User: The target is the divalent-cation tolerance protein CutA from Planctomycetaceae: MSQTGCQLIYSTTSSVEEATSIGKTLVHERLAACVNILPGMQSIYQWQGQTEMAQEAVLLVKTTTDHSREVIARIETLHSYDCPAVVVLDIATGSLNYLNWLRDQVEE

The starting design is an 81-residue minibinder: GLSSREKLKKLKNYRLAFANEKEYSEEELRALLREIFKDDPEHMKLVEEFFSPDKSHMEKISILVQLNSEYRRVVAEEENQ

The predicted pose of the binder on its target:
């Protein structure tokens, strides 16, 4: 199976501004090699028995397995939502040069 | 005594051990954090919050990351002088 030790962490935010603020913090603290922010996302979900729709942004975080719990913790403490979507996806494989760069960004 | 670089490396190791629920000496971490931040009342407040029984595990991870980030900044400034 994959032994990259790299992860993509998916989260959603209420706005591009929130995603940007969180993303800058994660990179500054060397918890993420980089982040990608995708605006214009629509969420559909159930709330108090009603189907709700919201405009949101996607925050994608590229990091390593050793840092994933710290990324989750920082997102949860910085996030405006009480229960933000934060899920971890293992990177099974990828460009060797890119993955080396990713690891280097979150090392000393 | 430990150099600033050695203290920074130790702090990173404690941070990772705490976040990943591995064994570490709480007594040694307390001593290290108090030594690092003894003349920094703003961040000493965060040190005390890390040891508070009222903070969740996730909140404590976040506090320790912030303390580590600040000390990294301090060490970088020392090395640039």
């Amino acid at each position: 199976m994959s032994q990259t030790g790299c992860q993509l962490i998916y989260s959603t935010t209420s706005s591009v501004e929130e995603a940007t603020s969180i993303g800058k913090t994660l990179v500054h603290e060397r918890l993420a090699a980089c982040v990608n922010i995708l605006p214009g996302m629509q969420s559909i979900y159930q709330w108090q028995g009603q189907t709700e729709m919201a405009q949101e942004a996607v925050l994608l975080v590229k990091t390593t397995t050793d840092h994933s719990r710290e990324v989750i913790a920082r997102i949860e403490t910085l996030h405006s939502y009480d229960c933000p979507a934060v899920v971890v996806l293992d990177i099974a494989t990828g460009s060797l040069n890119y993955l080396n760069w990713l690891r280097d960004q979150v090392e000393e | 005594g430990l150099s600033s670089r050695e203290k920074l490396k130790k702090l990173k190791n404690y941070r990772l051990a705490f976040a990943n629920e591995k064994e570490y000496s709480e007594e040694e971490l307390r001593a290290l954090l108090r030594e690092i931040f003894k003349d920094d009342p703003e961040h000493m407040k965060l040190v005390e919050e890390f040891f508070s029984p009222d903070k969740s595990h996730m909140e404590k991870i976040s506090i320790l990351v912030q303390l580590n980030s600040e000390y990294r900044r301090v060490v970088a400034e020392e090395e640039n002088q």

Where does it sit?

Expert: Its first and fourth helices lie against a mostly helical site on CutA, spanning H28 to L31, D66 to T77, and V106 to E108. All structures and binding outcomes here are computed, not measured. Each mutant is compared with the parent sequence, meaning the best design so far.

User: Binder V65 rests against target E29, L31, E70 and R74, while binder R72 lies beside target R30 and pairs with E108. Is V65D with R72N a gain-of-affinity change?

Expert: No, predicted affinity falls sharply, and no reliable binding mode emerges. Aspartate probably suits the two neighbouring target glutamates poorly, though either replacement could contribute.

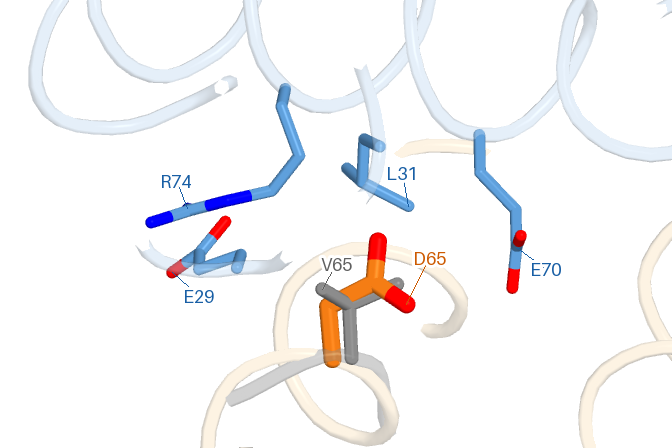
V65D is overlaid on the parent pose near target E29, L31, E70 and R74, with the old side chain gray, the new one orange and target residues blue. Dashes in these pictures mark polar contacts in a single prediction; the text follows the consensus of the predictions, so the two can differ.

User: Binder Y14, in helix 1, has no lasting target contact. Does Y14L enhance binding?

Expert: Yes, it enhances predicted binding and is carried forward. L14 makes no lasting contact either, and binder S62 loses its hydrogen bond to target T77, so the contacts do not explain the gain.

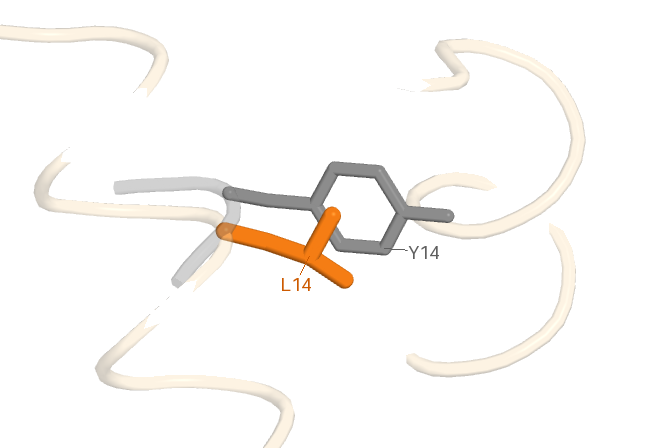
Y14L is shown with no target residue close enough to draw.

User: Binder N20 hydrogen-bonds to the backbone of target D66, binder E21 pairs with target R69, and binder R72 touches target R30. Would N20V, E21K and R72G compromise the hold?

Expert: Yes, severely in the prediction, which leaves the binder's placement uncertain. Valine has no side-chain hydrogen bond to offer, and lysine may repel target R69, but their effects are not separated.

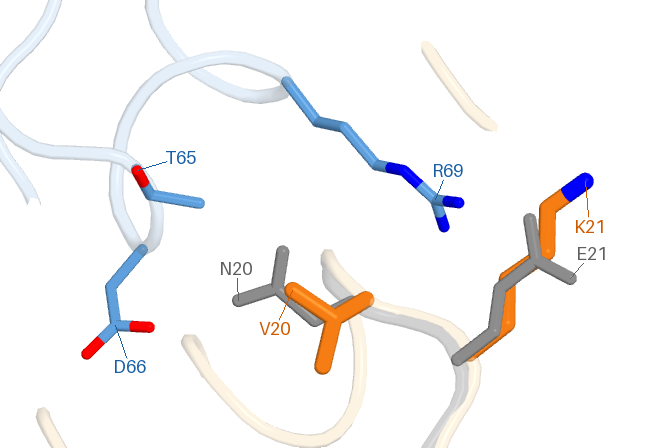
N20V and E21K are overlaid on the parent pose near target T65, D66 and R69.

User: Binder R15 forms a salt bridge with target E70, alongside those contacts of N20 and E21. Would R15N, N20Y and E21Q bind better or worse than the parent sequence?

Expert: Far worse, by prediction, with no convincing pose. Giving up two salt bridges and a hydrogen-bonding asparagine together probably loosens helix 1 and the following loop from the target.

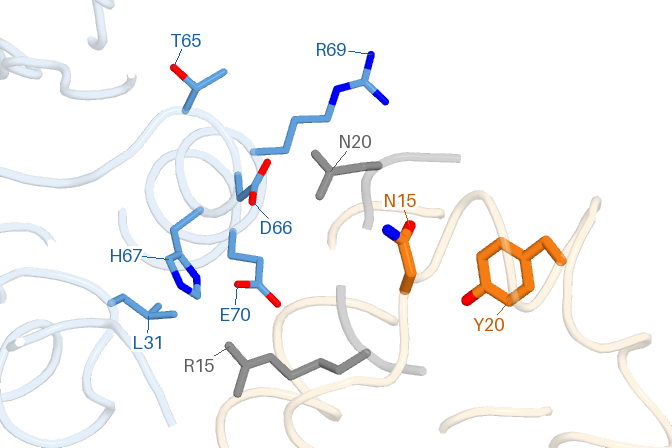
R15N and N20Y are overlaid on the parent pose near target D66, H67, R69 and E70.

User: Binder M58 contacts target I72 and A73, and binder Q66 leans on target R74. Describe how the M58T, Q66V mutant binds.

Expert: It is predicted to bind more tightly, and both replacements join Y14L in the parent sequence. T58 keeps contact with target A73, V66 only grazes target E29 and R74, and binder S62 regains its hydrogen bond to target T77. Shorter side chains may let helix 4 settle better, though neither can be credited alone.

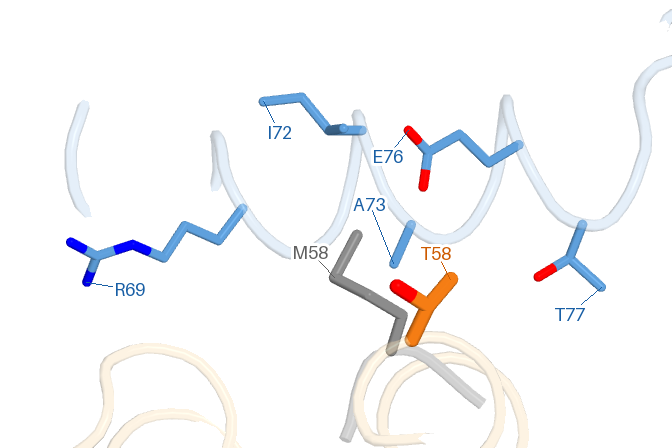
M58T is shown with target R69, I72, A73, E76 and T77.

User: Binder I61 sits against target E70 and A73. Binder R72 now touches target R30, pairs with E108 and hydrogen-bonds to the E29 backbone. Where does I61P with R72M stand?

Expert: Far behind the parent sequence in predicted binding, without a dependable pose. Proline lacks the backbone hydrogen that helices rely on, so it may distort helix 4 at the interface.

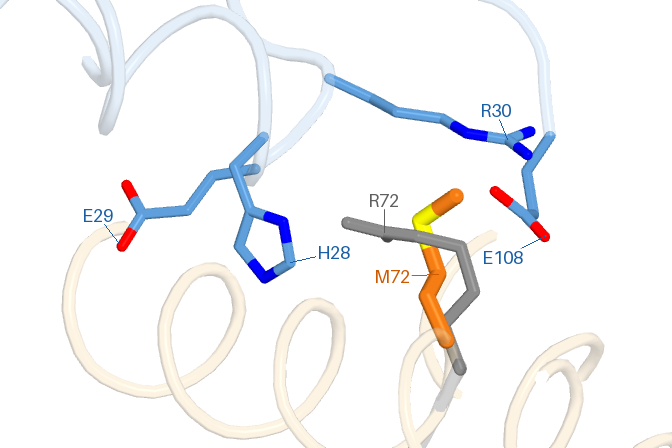
R72M is overlaid on the parent pose near target H28, E29, R30 and E108.

User: Binder N20 hydrogen-bonds to target D66 and R69, and binder R72 has the contacts just described. Does N20F with R72K gain affinity?

Expert: No, computed affinity drops greatly, and the binder finds no clear position. Lysine preserves the charge, which casts suspicion on the bulky, nonpolar phenylalanine, without proving it responsible.

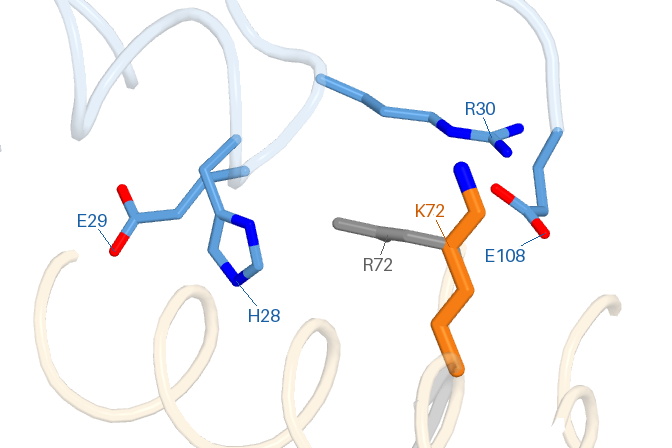
R72K is overlaid on the parent pose near target H28, E29, R30 and E108.

User: Binder R5 has no stable target contact, whereas binder R72 reaches target E29, R30 and E108. Does R5K with R72L enhance binding?

Expert: No, predicted binding is essentially unaltered, so the parent sequence stays. K5 remains unengaged and L72 just brushes target E108. Binder N68 gains a hydrogen bond to E108, while binder K12 loses its hydrogen bond to target V106 and its packing against E108. The arginine at 72 therefore seems dispensable here, perhaps because contacts with the target's tail can rearrange.

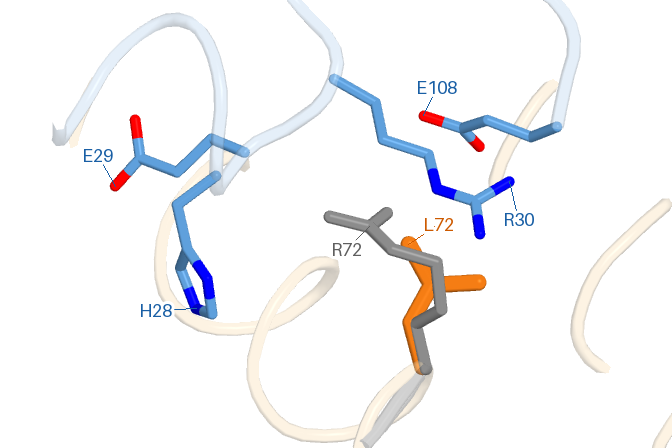
R72L is shown with target H28, E29, R30 and E108.

User: Binder L16 lightly touches target D66, H67 and E70. Would L16R compromise the hold?

Expert: Yes, the modelled hold weakens. R16 gains a salt bridge to target D66 and a hydrogen bond to H67, but binder K12 loses its bond to the backbone of target V106. The new polar contacts may not repay the cost of stripping water from arginine.

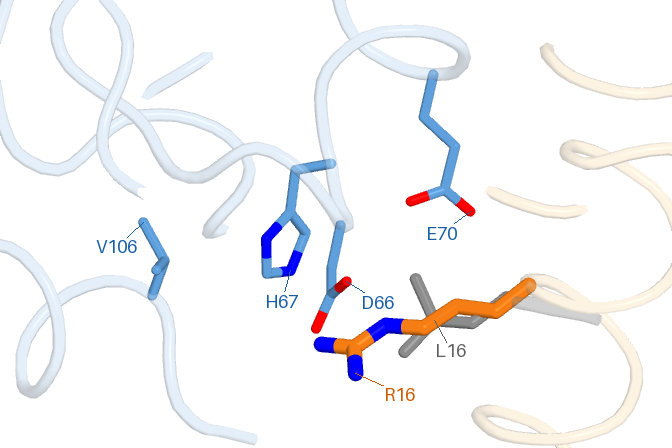
L16R is shown with target D66, H67, E70 and V106.

User: Binder R34, in helix 2, makes no persistent target contact. Would R34K bind better or worse?

Expert: Neither; it is predicted to bind about the same and is not kept. Lysine retains the charge and likewise stays off the interface.

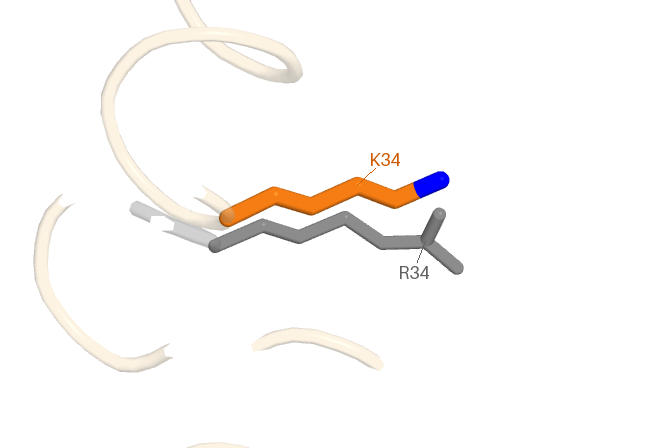
R34K is shown with no target residue within drawing range.

User: Binder V65 nestles among target E29, L31, E70 and R74, and binder R72 meets target E29, R30 and E108. Describe how V65A with R72M binds.

Expert: It is expected to bind much more weakly. A65 reaches only target R74, while M72 still lies against target R30 and E108, without the polar bonds. Binder L16 and S69 gain contacts with target D66 and E29 respectively, and binder R15 loses packing against target E70. Since leucine is tolerated at 72, lost packing at 65 is the likelier cause.

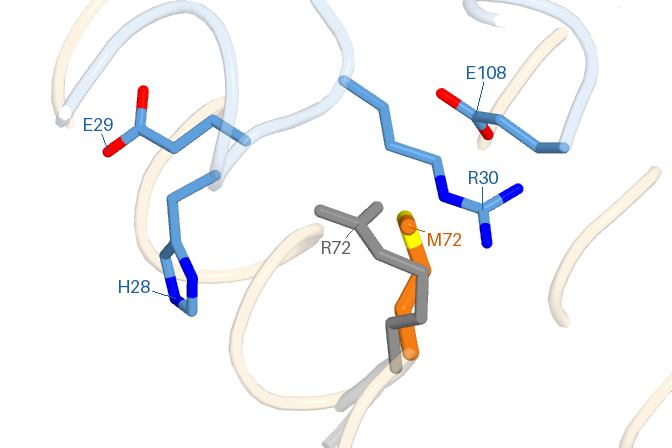
R72M is shown with target H28, E29, R30 and E108.

User: Binder V66 skims target E29 and R74, and binder N68 has no regular partner. Where does V66Q with N68Q stand?

Expert: Behind the parent sequence, as computed. Q66 rests on target R74 again and Q68 hydrogen-bonds to target E108. These added contacts do not account for the loss.

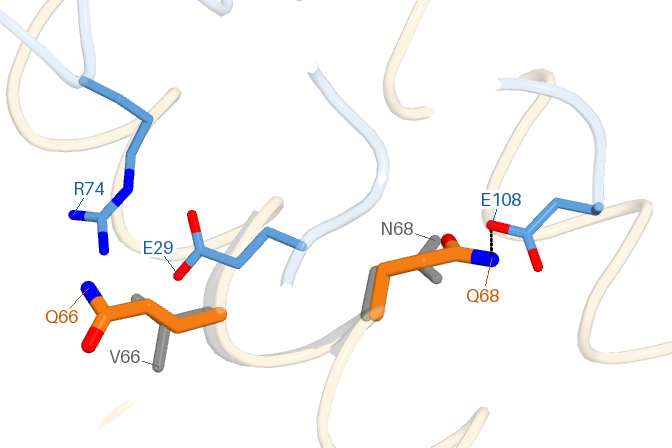
V66Q and N68Q are shown with target E29, R74 and E108.

User: Binder D39 lies in a loop, without lasting target contact. Is D39N a gain-of-affinity replacement?

Expert: No, predicted affinity is about unchanged, and the parent sequence stays. N39 is also unengaged, so this charge probably matters little.

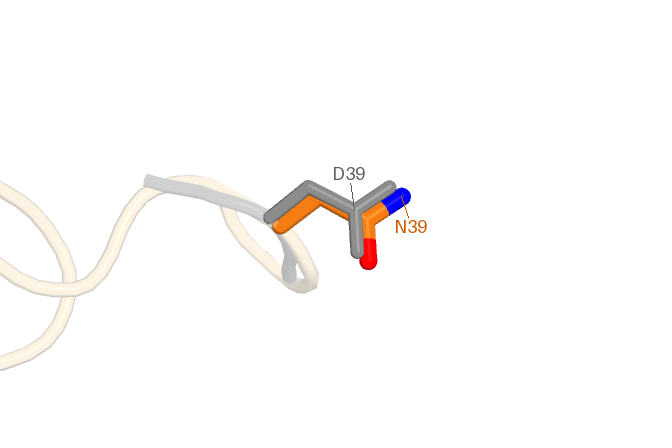
D39N is shown with no target residue near enough to draw.

User: Binder T58 contacts target A73, and binder V66 grazes target E29 and R74. Does T58A with V66Q enhance binding?

Expert: No, it reduces predicted binding, although A58 still meets target A73 and Q66 leans on target R74. Both mutants that restore glutamine at 66 fall behind, suggesting that valine fits better, but each carries another replacement.

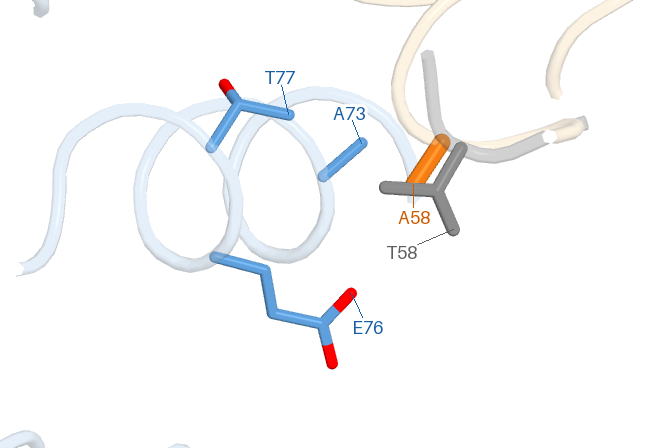
T58A is shown with target A73, E76 and T77.

User: Binder A19 touches target E70, and binder V65 touches target E29, L31, E70 and R74. Would A19V with V65I compromise the hold?

Expert: Yes, a weaker hold is predicted. Both keep their partners, and the V19 backbone bonds to target R69. Binder R15, N68 and R72 gain polar contacts with target E107. However, binder K12 and N20 lose their bonds to the target backbone, and R15 its packing against target E70. The extra bulk may shift the binder out of its preferred seat.

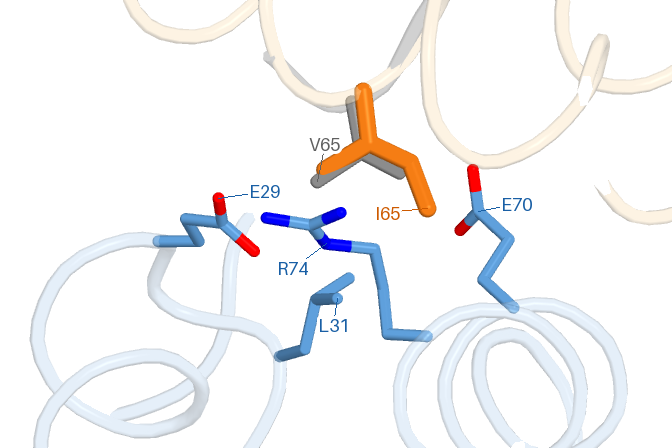
V65I is shown with target E29, L31, E70 and R74.

User: Binder H43, in helix 3, has no sustained target contact. Would H43Y bind better or worse?

Expert: About the same, in the prediction, so it is not carried forward. Y43 also stays off the target, which probably explains the indifference.

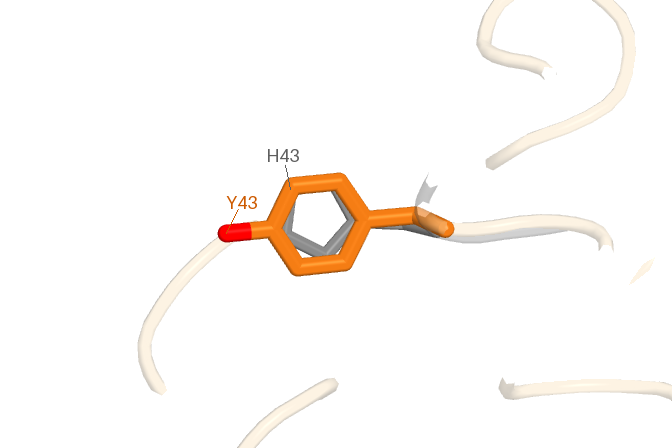
H43Y is shown with no target residue close enough to include.

User: Binder N13, E21 and A76 all lack stable target contacts in the current parent sequence. Describe how the N13E, E21G, A76E mutant binds.

Expert: It is predicted to bind more tightly and becomes the parent sequence. Binder E76 forms a salt bridge with target R30, while E13 and G21 have no consistent partners. The new carboxylate may ease repulsion between target R30 and binder R72, though the gain belongs to all three replacements together.

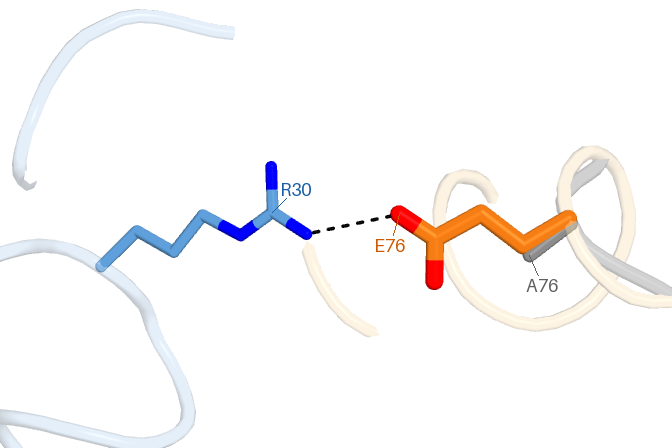
A76E is shown with target R30.

User: Binder L16 now rests on target H67, binder L8 brushes target E108, and binder S69 skims target H28 and E29. Where does the L8F, L16A, S69D mutant stand?

Expert: Far behind in predicted binding, with no trustworthy placement. Alanine may give up packing against target H67, and aspartate may repel target E29; the phenylalanine's share is unknown.

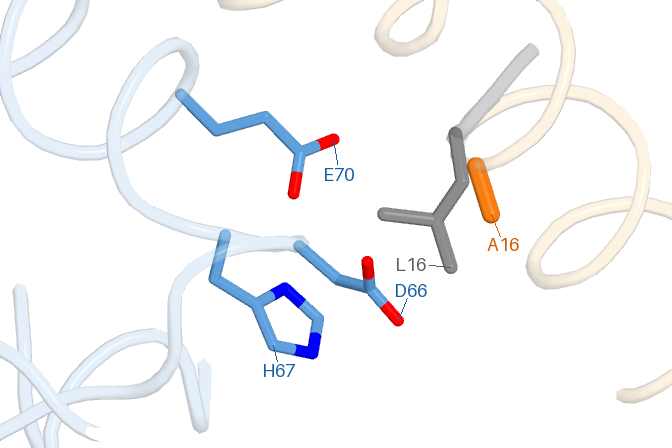
L16A is overlaid on the parent pose near target D66, H67 and E70.

User: Binder L16 contacts target H67, binder I61 contacts target E70 and A73, and binder S62 hydrogen-bonds to target T77 and the A73 backbone. Do L16Q, I61D and S62E gain affinity?

Expert: No, computed affinity falls steeply, and no credible pose remains. The replacements plausibly disrupt nonpolar packing and serine's hydrogen bonds while bringing negative charge near target E70.

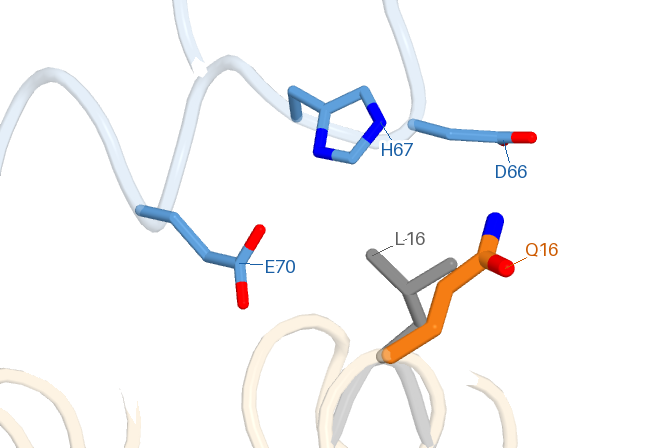
L16Q is overlaid on the parent pose near target D66, H67 and E70.

User: Which design is best overall?

Expert: The one carrying N13E, Y14L, E21G, M58T, Q66V and A76E, predicted to bind far better than the start and with a confidently modelled interface: GLSSREKLKKLKELRLAFANGKEYSEEELRALLREIFKDDPEHMKLVEEFFSPDKSHTEKISILVVLNSEYRRVVEEEENQ

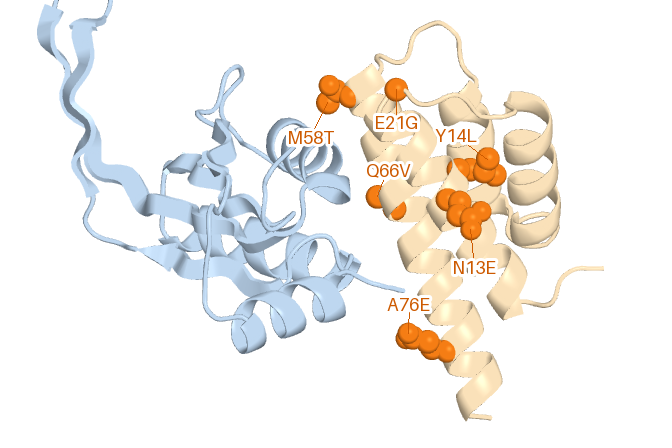
The final complex shows the target in pale blue and the binder in pale orange, with side chains that differ from the start as orange spheres.

User: What does this target want from a binder?

Expert: The predictions favor compact, uncharged side chains along the middle of helix 4: V65 among target E29, L31, E70 and R74, I61 against target E70 and A73, T58 on target A73, and S62 bonding to target T77, with valine apparently preferable to glutamine at binder position 66. On helix 1, they favor nonpolar L16 against target H67 and small A19 against target E70.

Polar contacts surround that patch. Binder R15 pairs with target E70, binder N20 bonds to target D66 and R69, binder K12 bonds to the backbone of target V106, and binder E76 pairs with target R30. Binder R72 pairs with target E108 but appears replaceable.

The predictions disfavor acidic residues at binder positions 61, 62, 65 and 69, proline at 61, resizing V65, and replacing L16 or N20. Most of that evidence comes from combined replacements, so individual preferences remain inferences. An added salt bridge or hydrogen bond does not by itself mean better predicted binding, particularly when existing contacts are lost.